Biochemist: A phenylalanine sits on a strand in the tyrosine-rich site of our target, a DUF4251 domain-containing protein from Bacteroidota.

Target: MKRMLVHFLPFLLIQANAQNEFAATAFYTEFRKIHEDAQTGFVQCMGAKRTSEYNELATEYKTKLMLPLADSGKLVVPFSGHPYAIYYFEPDKGRLKIDQRGLNLRDAVVTAFGKPLYARIETILIDNYPFTSTLYFTEPEESRSGAALFRQCIYFYSGKYYLSFEIRGKKE

Starting minibinder: MKKKLKKVTITLALLKPGSSEPTVLKEVTRENVDLEVYFPDENDDYPNGFYFKIPDSKPFDLRDAE

Folding the sequences together gives this model.
Amino acid sequence: MKRMLVHFLPFLLIQANAQNEFAATAFYTEFRKIHEDAQTGFVQCMGAKRTSEYNELATEYKTKLMLPLADSGKLVVPFSGHPYAIYYFEPDKGRLKIDQRGLNLRDAVVTAFGKPLYARIETILIDNYPFTSTLYFTEPEESRSGAALFRQCIYFYSGKYYLSFEIRGKKE
Amino acid sequence: MKKKLKKVTITLALLKPGSSEPTVLKEVTRENVDLEVYFPDENDDYPNGFYFKIPDSKPFDLRDAE
Repeated sequence: MKRMLVHFLPFLLIQANAQNEFAATAFYTEFRKIHEDAQTGFVQCMGAKRTSEYNELATEYKTKLMLPLADSGKLVVPFSGHPYAIYYFEPDKGRLKIDQRGLNLRDAVVTAFGKPLYARIETILIDNYPFTSTLYFTEPEESRSGAALFRQCIYFYSGKYYLSFEIRGKKE
Repeated sequence: MKKKLKKVTITLALLKPGSSEPTVLKEVTRENVDLEVYFPDENDDYPNGFYFKIPDSKPFDLRDAE
């Protein structure tokens, strides 16, 4: 029993860090910083304006604050609705790596938030491949999409599976 | 745009810090469901990928399932 506990302690610590790649980064610090900034209009996140010919519904900005392990991110300020920072992770042709990263991200988000979160998890098939959307709320009555604090999506685009994560601001 | 969906699962769960297992509060699974998918929404935009939006109408609103 003591021998088994000793073996599990190092193994559990290694497994926790190795299995959740976000825990070995500054994710908790940067997530909290971006989330706090979202509540005051993304002042720290807002970088240079992006040029986009295909986004007639929003102004896009580069973001000065990055989620660790994200490949890219941007700030989106729609003409109607709430602004949000969105981050994209390295895509993959297979689903397995993306699904595992999605689970690790979910765990990291809840840990970084530091309080329980309700989640509405929607899994659907479009053209025989699965999409997953997870909306995060602080209260069960906030399960509607417009009240979510964060959104996490797995989707298929241009031959690859993507994971994206949104941190939402207040409607302006 | 309408899509024929084989299976739709909507889960409401509680996620707690320090636990990787969600507590499932409610779950609805439907098969062979038509879904209207809207992209881009006039008010929401994912310029580098599909954005899809499940309408707040039945059958996917967990509040309406119970």

Structural biologist: The structures and binding effects all come from a model, with no experiment behind them. Mutated residues are the binder's, and the partners they touch are the target's. Each candidate builds on the current lead, initially the starting sequence.

Biochemist: Claim: Thr11Gln with Tyr51Glu makes a better predicted binder. Agree or disagree?

Structural biologist: Thr11 pairs backbones with Ile121, and Tyr51 grazes Arg151. I disagree; predicted binding is about equal. Both contacts persist, and backbone pairing presumably needs no particular side chain here.

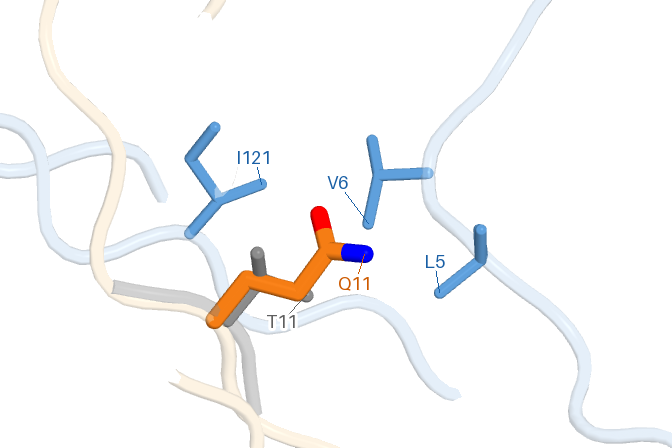
Thr11Gln, with the old side chain gray, the new one orange, and target Leu5, Val6 and Ile121 blue. Only one of the repeated predictions is pictured each time, with dashes for its possible hydrogen bonds; some don't hold up in repeat predictions, and the text doesn't count them.

Biochemist: What is the expected effect of Lys3Leu with Ile54Asp?

Structural biologist: Lys3 rests on Ile126 and forms a salt bridge with Asp127; Ile54 has no steady partner. Essentially no effect is expected. The pose shifts and Leu3 keeps only Ile126, suggesting the bridge is dispensable.

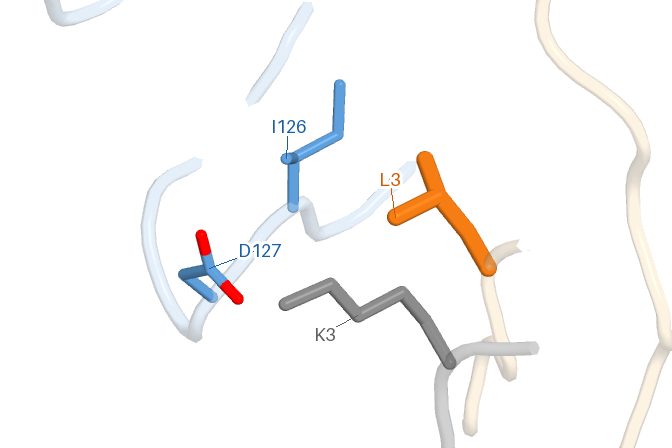
Lys3Leu beside target Ile126 and Asp127.

Biochemist: Is the candidate with Ile10Val, Leu12Ile, Phe50Leu and Phe60Ile predicted to bind more tightly?

Structural biologist: Ile10 lies against Arg120 and Glu122, and Phe50 against Phe131; Leu12 grazes Ala119, and Phe60 grazes Arg120. No, less tightly, by prediction. The binder shifts, with Ile12 meeting Arg120 and Leu50 adding Tyr155. The contacts single out no culprit.

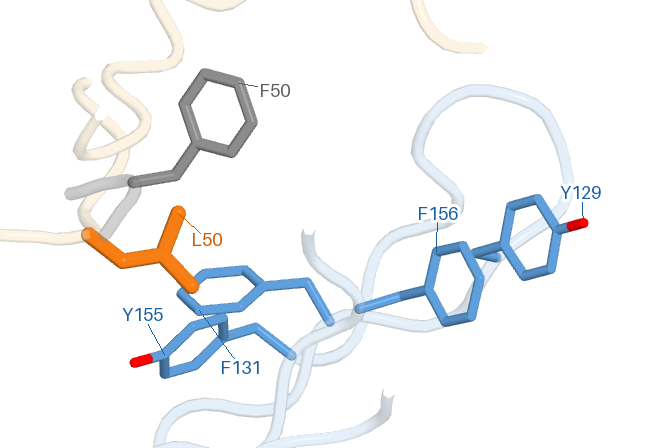
Phe50Leu near target Phe131 and Tyr155.

Biochemist: Is modelled binding lower or higher after Lys53Ser and Arg63Ala?

Structural biologist: Lys53 has no lasting contact, while Arg63 sits near Arg144. Predicted binding is higher, making this the current lead. Neither new residue holds the target, but binder Pro47 gains Tyr155 and binder Asn48 hydrogen-bonds to Lys74. Relief of charge repulsion is plausible, though neither mutation appears alone.

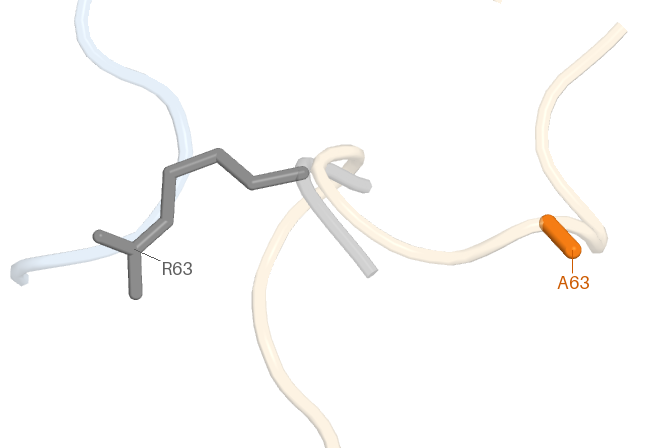
Arg63Ala, with the old binder laid onto the new pose and no target residue close enough to draw.

Biochemist: Is computed binding diminished with Leu12Arg and Glu21Gln?

Structural biologist: Leu12 now rests against Glu142; Glu21 has no steady partner. Yes, it is predicted to be diminished. Arg12 forms a salt bridge with Glu122 but approaches Arg120, and the binder's first strand slips two residues along the target's. That altered pairing may cost more than the bridge returns.

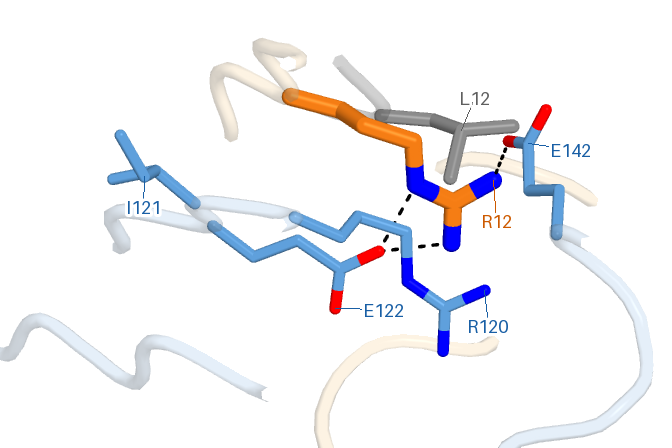
Leu12Arg overlaid near target Arg120, Glu122 and Glu142.

Biochemist: Is Glu21Tyr with Tyr51Asp expected to be favourable?

Structural biologist: Glu21 is unengaged, while Tyr51 leans on Arg151 in this lead. No, the prediction is unfavourable. Tyr21 finds no partner, and Asp51 only brushes Ser145 and Arg151. Lost packing may matter; the earlier glutamate replaces a tyrosine with little contact to lose.

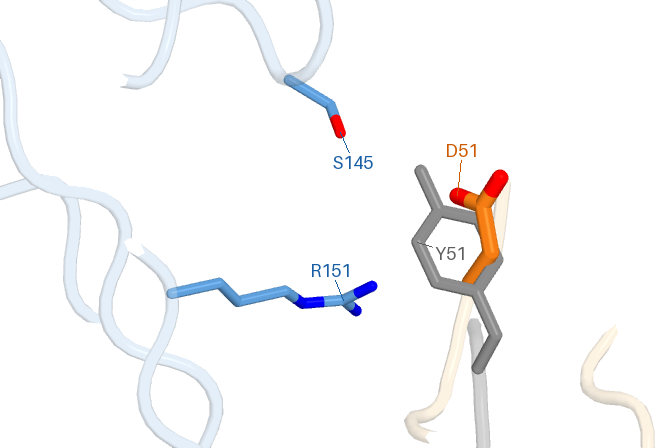
Tyr51Asp beside target Ser145 and Arg151.

Biochemist: Claim: Ile10Val with Asn43Asp is predicted to beat the current lead. Agree?

Structural biologist: Ile10 touches Arg120 and Glu122, and Asn43 skims Glu53. I disagree; modelled binding is worse. Val10 keeps both partners and Asp43 loses only a marginal contact, which leaves the drop unexplained.

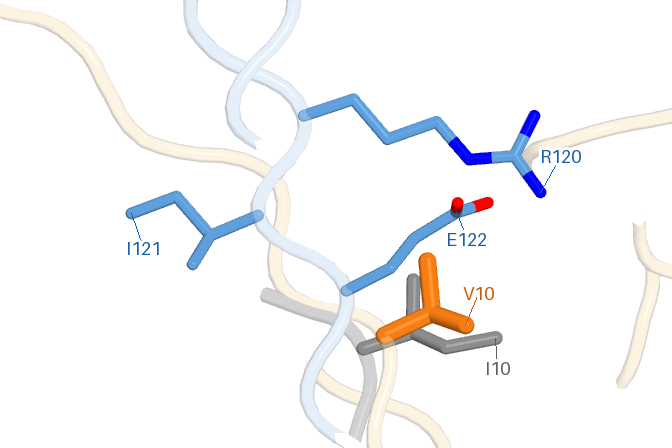
Ile10Val beside target Arg120, Ile121 and Glu122.

Biochemist: Briefly, what should Leu5Ala with Asp41Gly do?

Structural biologist: Leu5 sits against Ile124, and Asp41 brushes Asn55. The pair is expected to enhance binding and is carried forward. Ala5 grazes Leu125 and Ile126, Gly41 grazes Tyr54, and binder Lys6 gains a backbone hydrogen bond with Leu125. Better strand pairing may be the benefit.

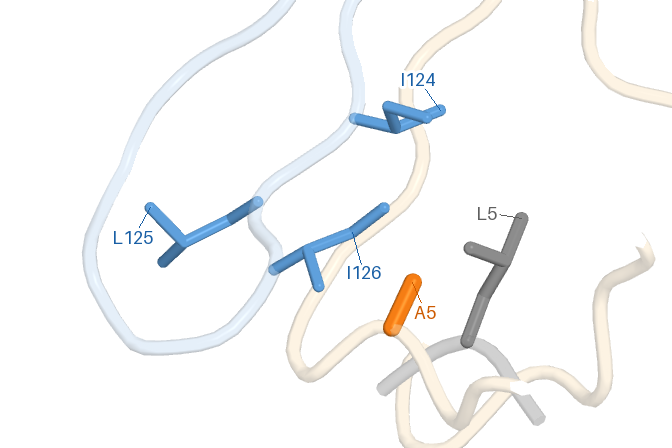
Leu5Ala near target Ile124, Leu125 and Ile126.

Biochemist: Does Ile10Tyr with Gly49Leu tighten predicted binding?

Structural biologist: Ile10 still spans Arg120 and Glu122, while Gly49 skims Ile86. No, computed binding is looser. Tyr10 keeps only Glu122, Leu49 meets Tyr88, and the pose shifts, breaking loop hydrogen bonds to target Lys74 and Arg151. Added bulk at either position could be responsible.

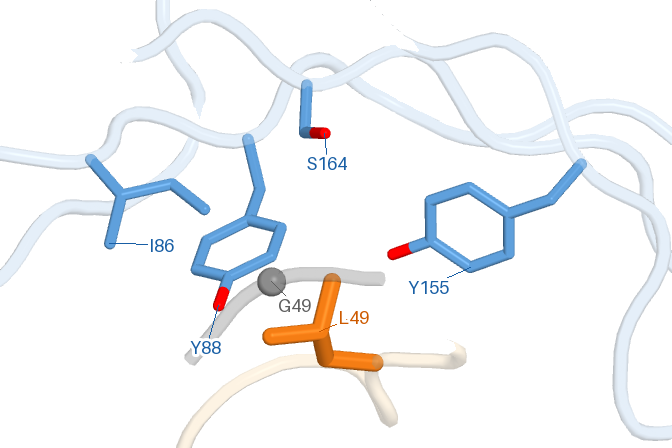
Gly49Leu overlaid near target Ile86 and Tyr88.

Biochemist: Is expected binding lower or higher after Leu15Val and Pro47Tyr?

Structural biologist: Leu15 nestles among Arg106, Val110, Ala119 and Tyr136; Pro47 touches Asn55. Neither; the prediction is essentially the same. Tyr47 has no steady partner. Val15 retains Arg106, Val110 and the backbone bond to Leu117, which apparently suffice.

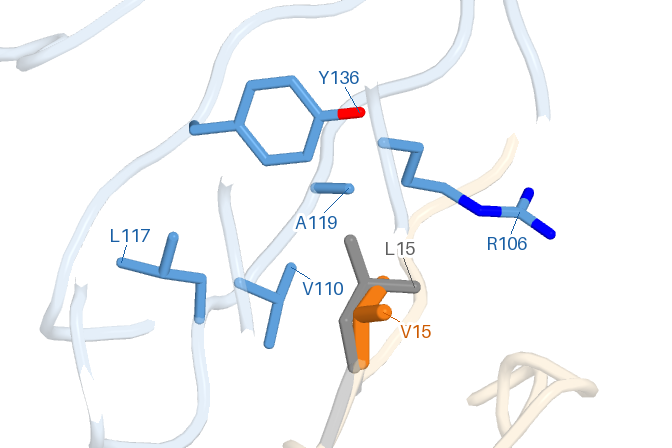
Leu15Val among target Arg106, Val110, Leu117, Ala119 and Tyr136.

Biochemist: Do Tyr46Asp and Gly49Ala diminish modelled binding?

Structural biologist: Tyr46 only brushes Tyr84, as Gly49 does Ile86. No, predicted binding is undiminished. Asp46 nears the like-charged Glu60, while Ala49 lightly touches Ile86, Tyr88, Arg151 and Glu166. These effects may be small or may cancel.

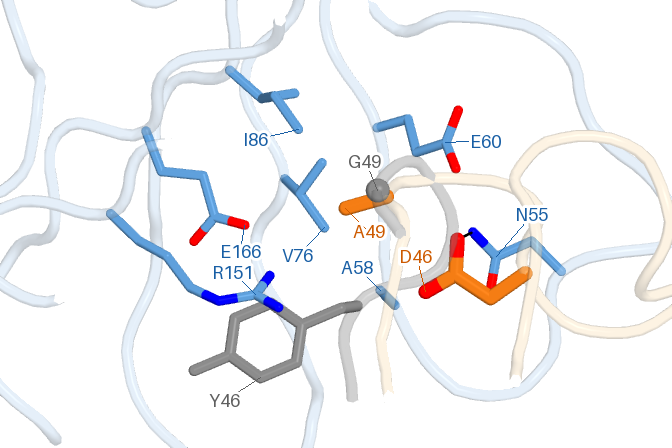
Tyr46Asp and Gly49Ala overlaid near target Glu60, Ile86, Arg151 and Glu166.

Biochemist: Is Leu12Lys with Leu15Ile predicted to be a favourable change?

Structural biologist: Leu12 now lies against Phe137, and Leu15 keeps its pocket. No, it is modelled as unfavourable. The pose shifts, Lys12 trades Phe137 for a hydrogen bond to the Pro140 backbone, and Ile15 loses Tyr136. Since valine at 15 seems to tolerate that loss, I suspect the lysine.

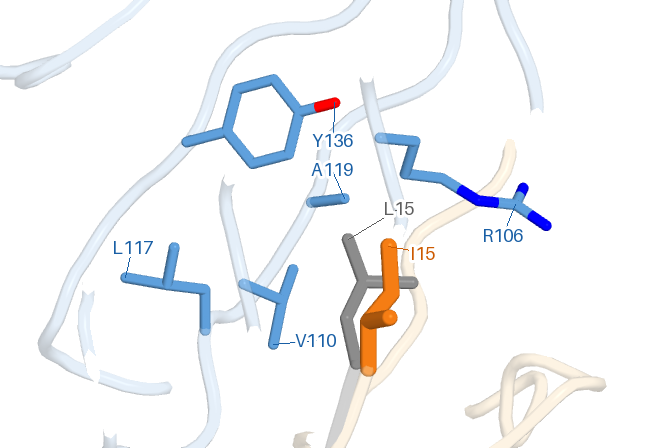
Leu15Ile among target Arg106, Val110, Ala119 and Tyr136.

Biochemist: Claim: Lys3Asn, Ile10Val, Leu35Val and Asp44Pro together are expected to improve on the current lead. Agree?

Structural biologist: Lys3 and Leu35 touch Ile126, Lys3 also bridges to Asp127, Ile10 spans Arg120 and Glu122, and Asp44 is unengaged. I agree; predicted binding is better, and all four are kept. Asn3 retains Ile126, Val10 keeps both partners, Val35 meets Ile124, and Pro44 grazes Leu57. Binder Tyr46 settles against Tyr84 and hydrogen-bonds to Arg151 and Glu166. Proline may steady that loop, but no mutation can take sole credit.

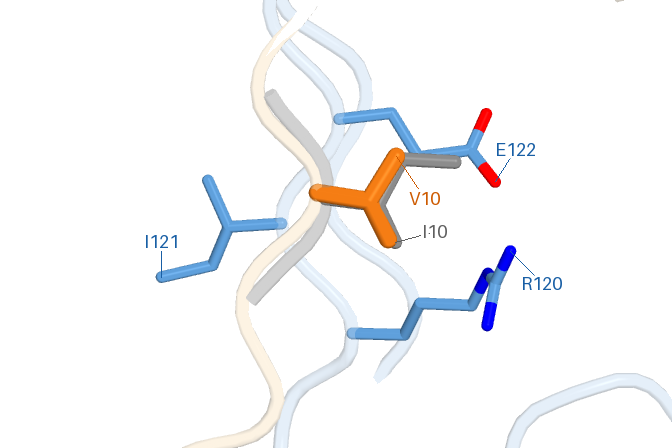
Ile10Val with target Arg120, Ile121 and Glu122.

Biochemist: What effect is expected from Asn3Ala with Thr9Ser?

Structural biologist: Asn3 rests on Ile126, and Thr9 pairs backbones with Thr123. No appreciable effect is expected. Both contacts survive, probably because neither requires the original side chain.

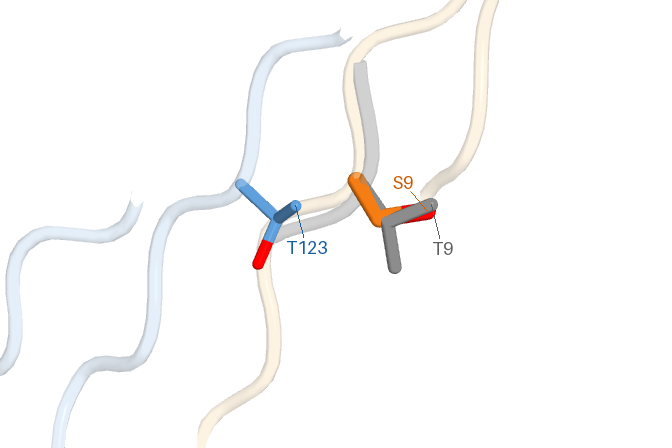
Thr9Ser opposite target Thr123.

Biochemist: Is the Pro22Ile and Phe50Asp candidate expected to bind more tightly?

Structural biologist: Pro22 skims Arg106. Phe50 fits against Phe131, Cys153 and Tyr155, its backbone bonding to Arg151. No, it is predicted to bind less tightly. Ile22 still skims Arg106, but the pose shifts, and Asp50 takes a hydrogen bond with Ser145 and a salt bridge with Arg168. These probably cannot replace the hydrophobic packing.

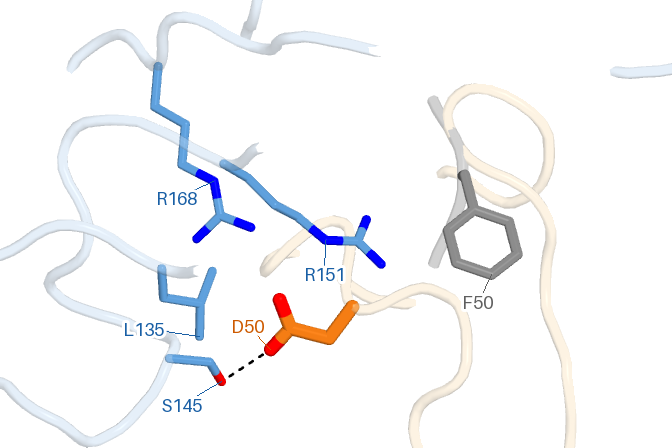
Phe50Asp overlaid near target Ser145, Arg151 and Arg168.

Biochemist: Is predicted binding lower or higher with Asn48Ser and Gly49Tyr?

Structural biologist: Asn48 hydrogen-bonds to Glu60 and Tyr88 and lies against Lys74 and Val76; Gly49 grazes Ile86. Neither; computed binding is about the same. Ser48 makes only glancing contacts and binder Tyr46 loses its hydrogen bonds, but Tyr49 settles on Tyr84 and Ile86, perhaps compensating.

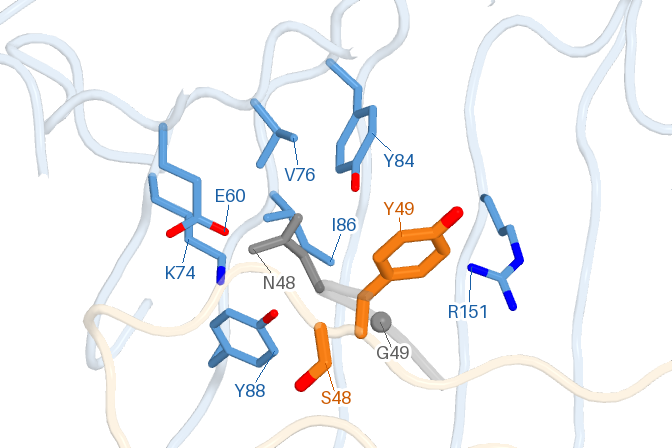
Asn48Ser and Gly49Tyr near target Glu60, Lys74, Tyr84, Ile86 and Tyr88.

Biochemist: Which candidate is best overall?

Structural biologist: The one carrying Lys3Asn, Leu5Ala, Ile10Val, Leu35Val, Asp41Gly, Asp44Pro, Lys53Ser and Arg63Ala. It is predicted to bind far better than the start, with a confidently modelled interface.

Its sequence: MKNKAKKVTVTLALLKPGSSEPTVLKEVTRENVDVEVYFPGENPDYPNGFYFSIPDSKPFDLADAE

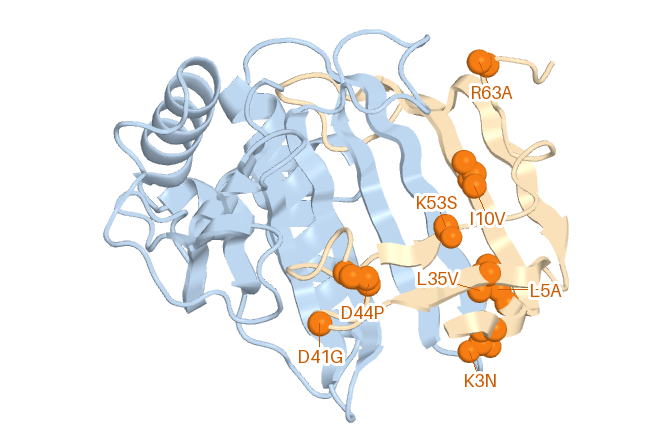
The final complex, with the target pale blue, the binder pale orange and side chains that differ from the start as orange spheres.

Biochemist: So what does this target want from a binder?

Structural biologist: The predictions favour a strand, binder positions 6 to 15, paired backbone to backbone with target Leu117 to Leu125. Positions 9 and 11 accept other polar side chains, and position 3 needs no charge. Aliphatic residues suit positions 10, 12 and 15, facing target Arg120, Phe137 and Val110 respectively.

They also favour an aromatic ring at binder position 50, against target Phe131, Cys153 and Tyr155. The preceding loop adds hydrogen bonds through binder Tyr46 and Asn48, though it tolerates alternatives.

They lean against positive charge at binder position 12 or near target Arg144, aspartate at binder 50 or 51, and probably a large ring at 10. Because the mutations all come in groups, each preference remains an inference.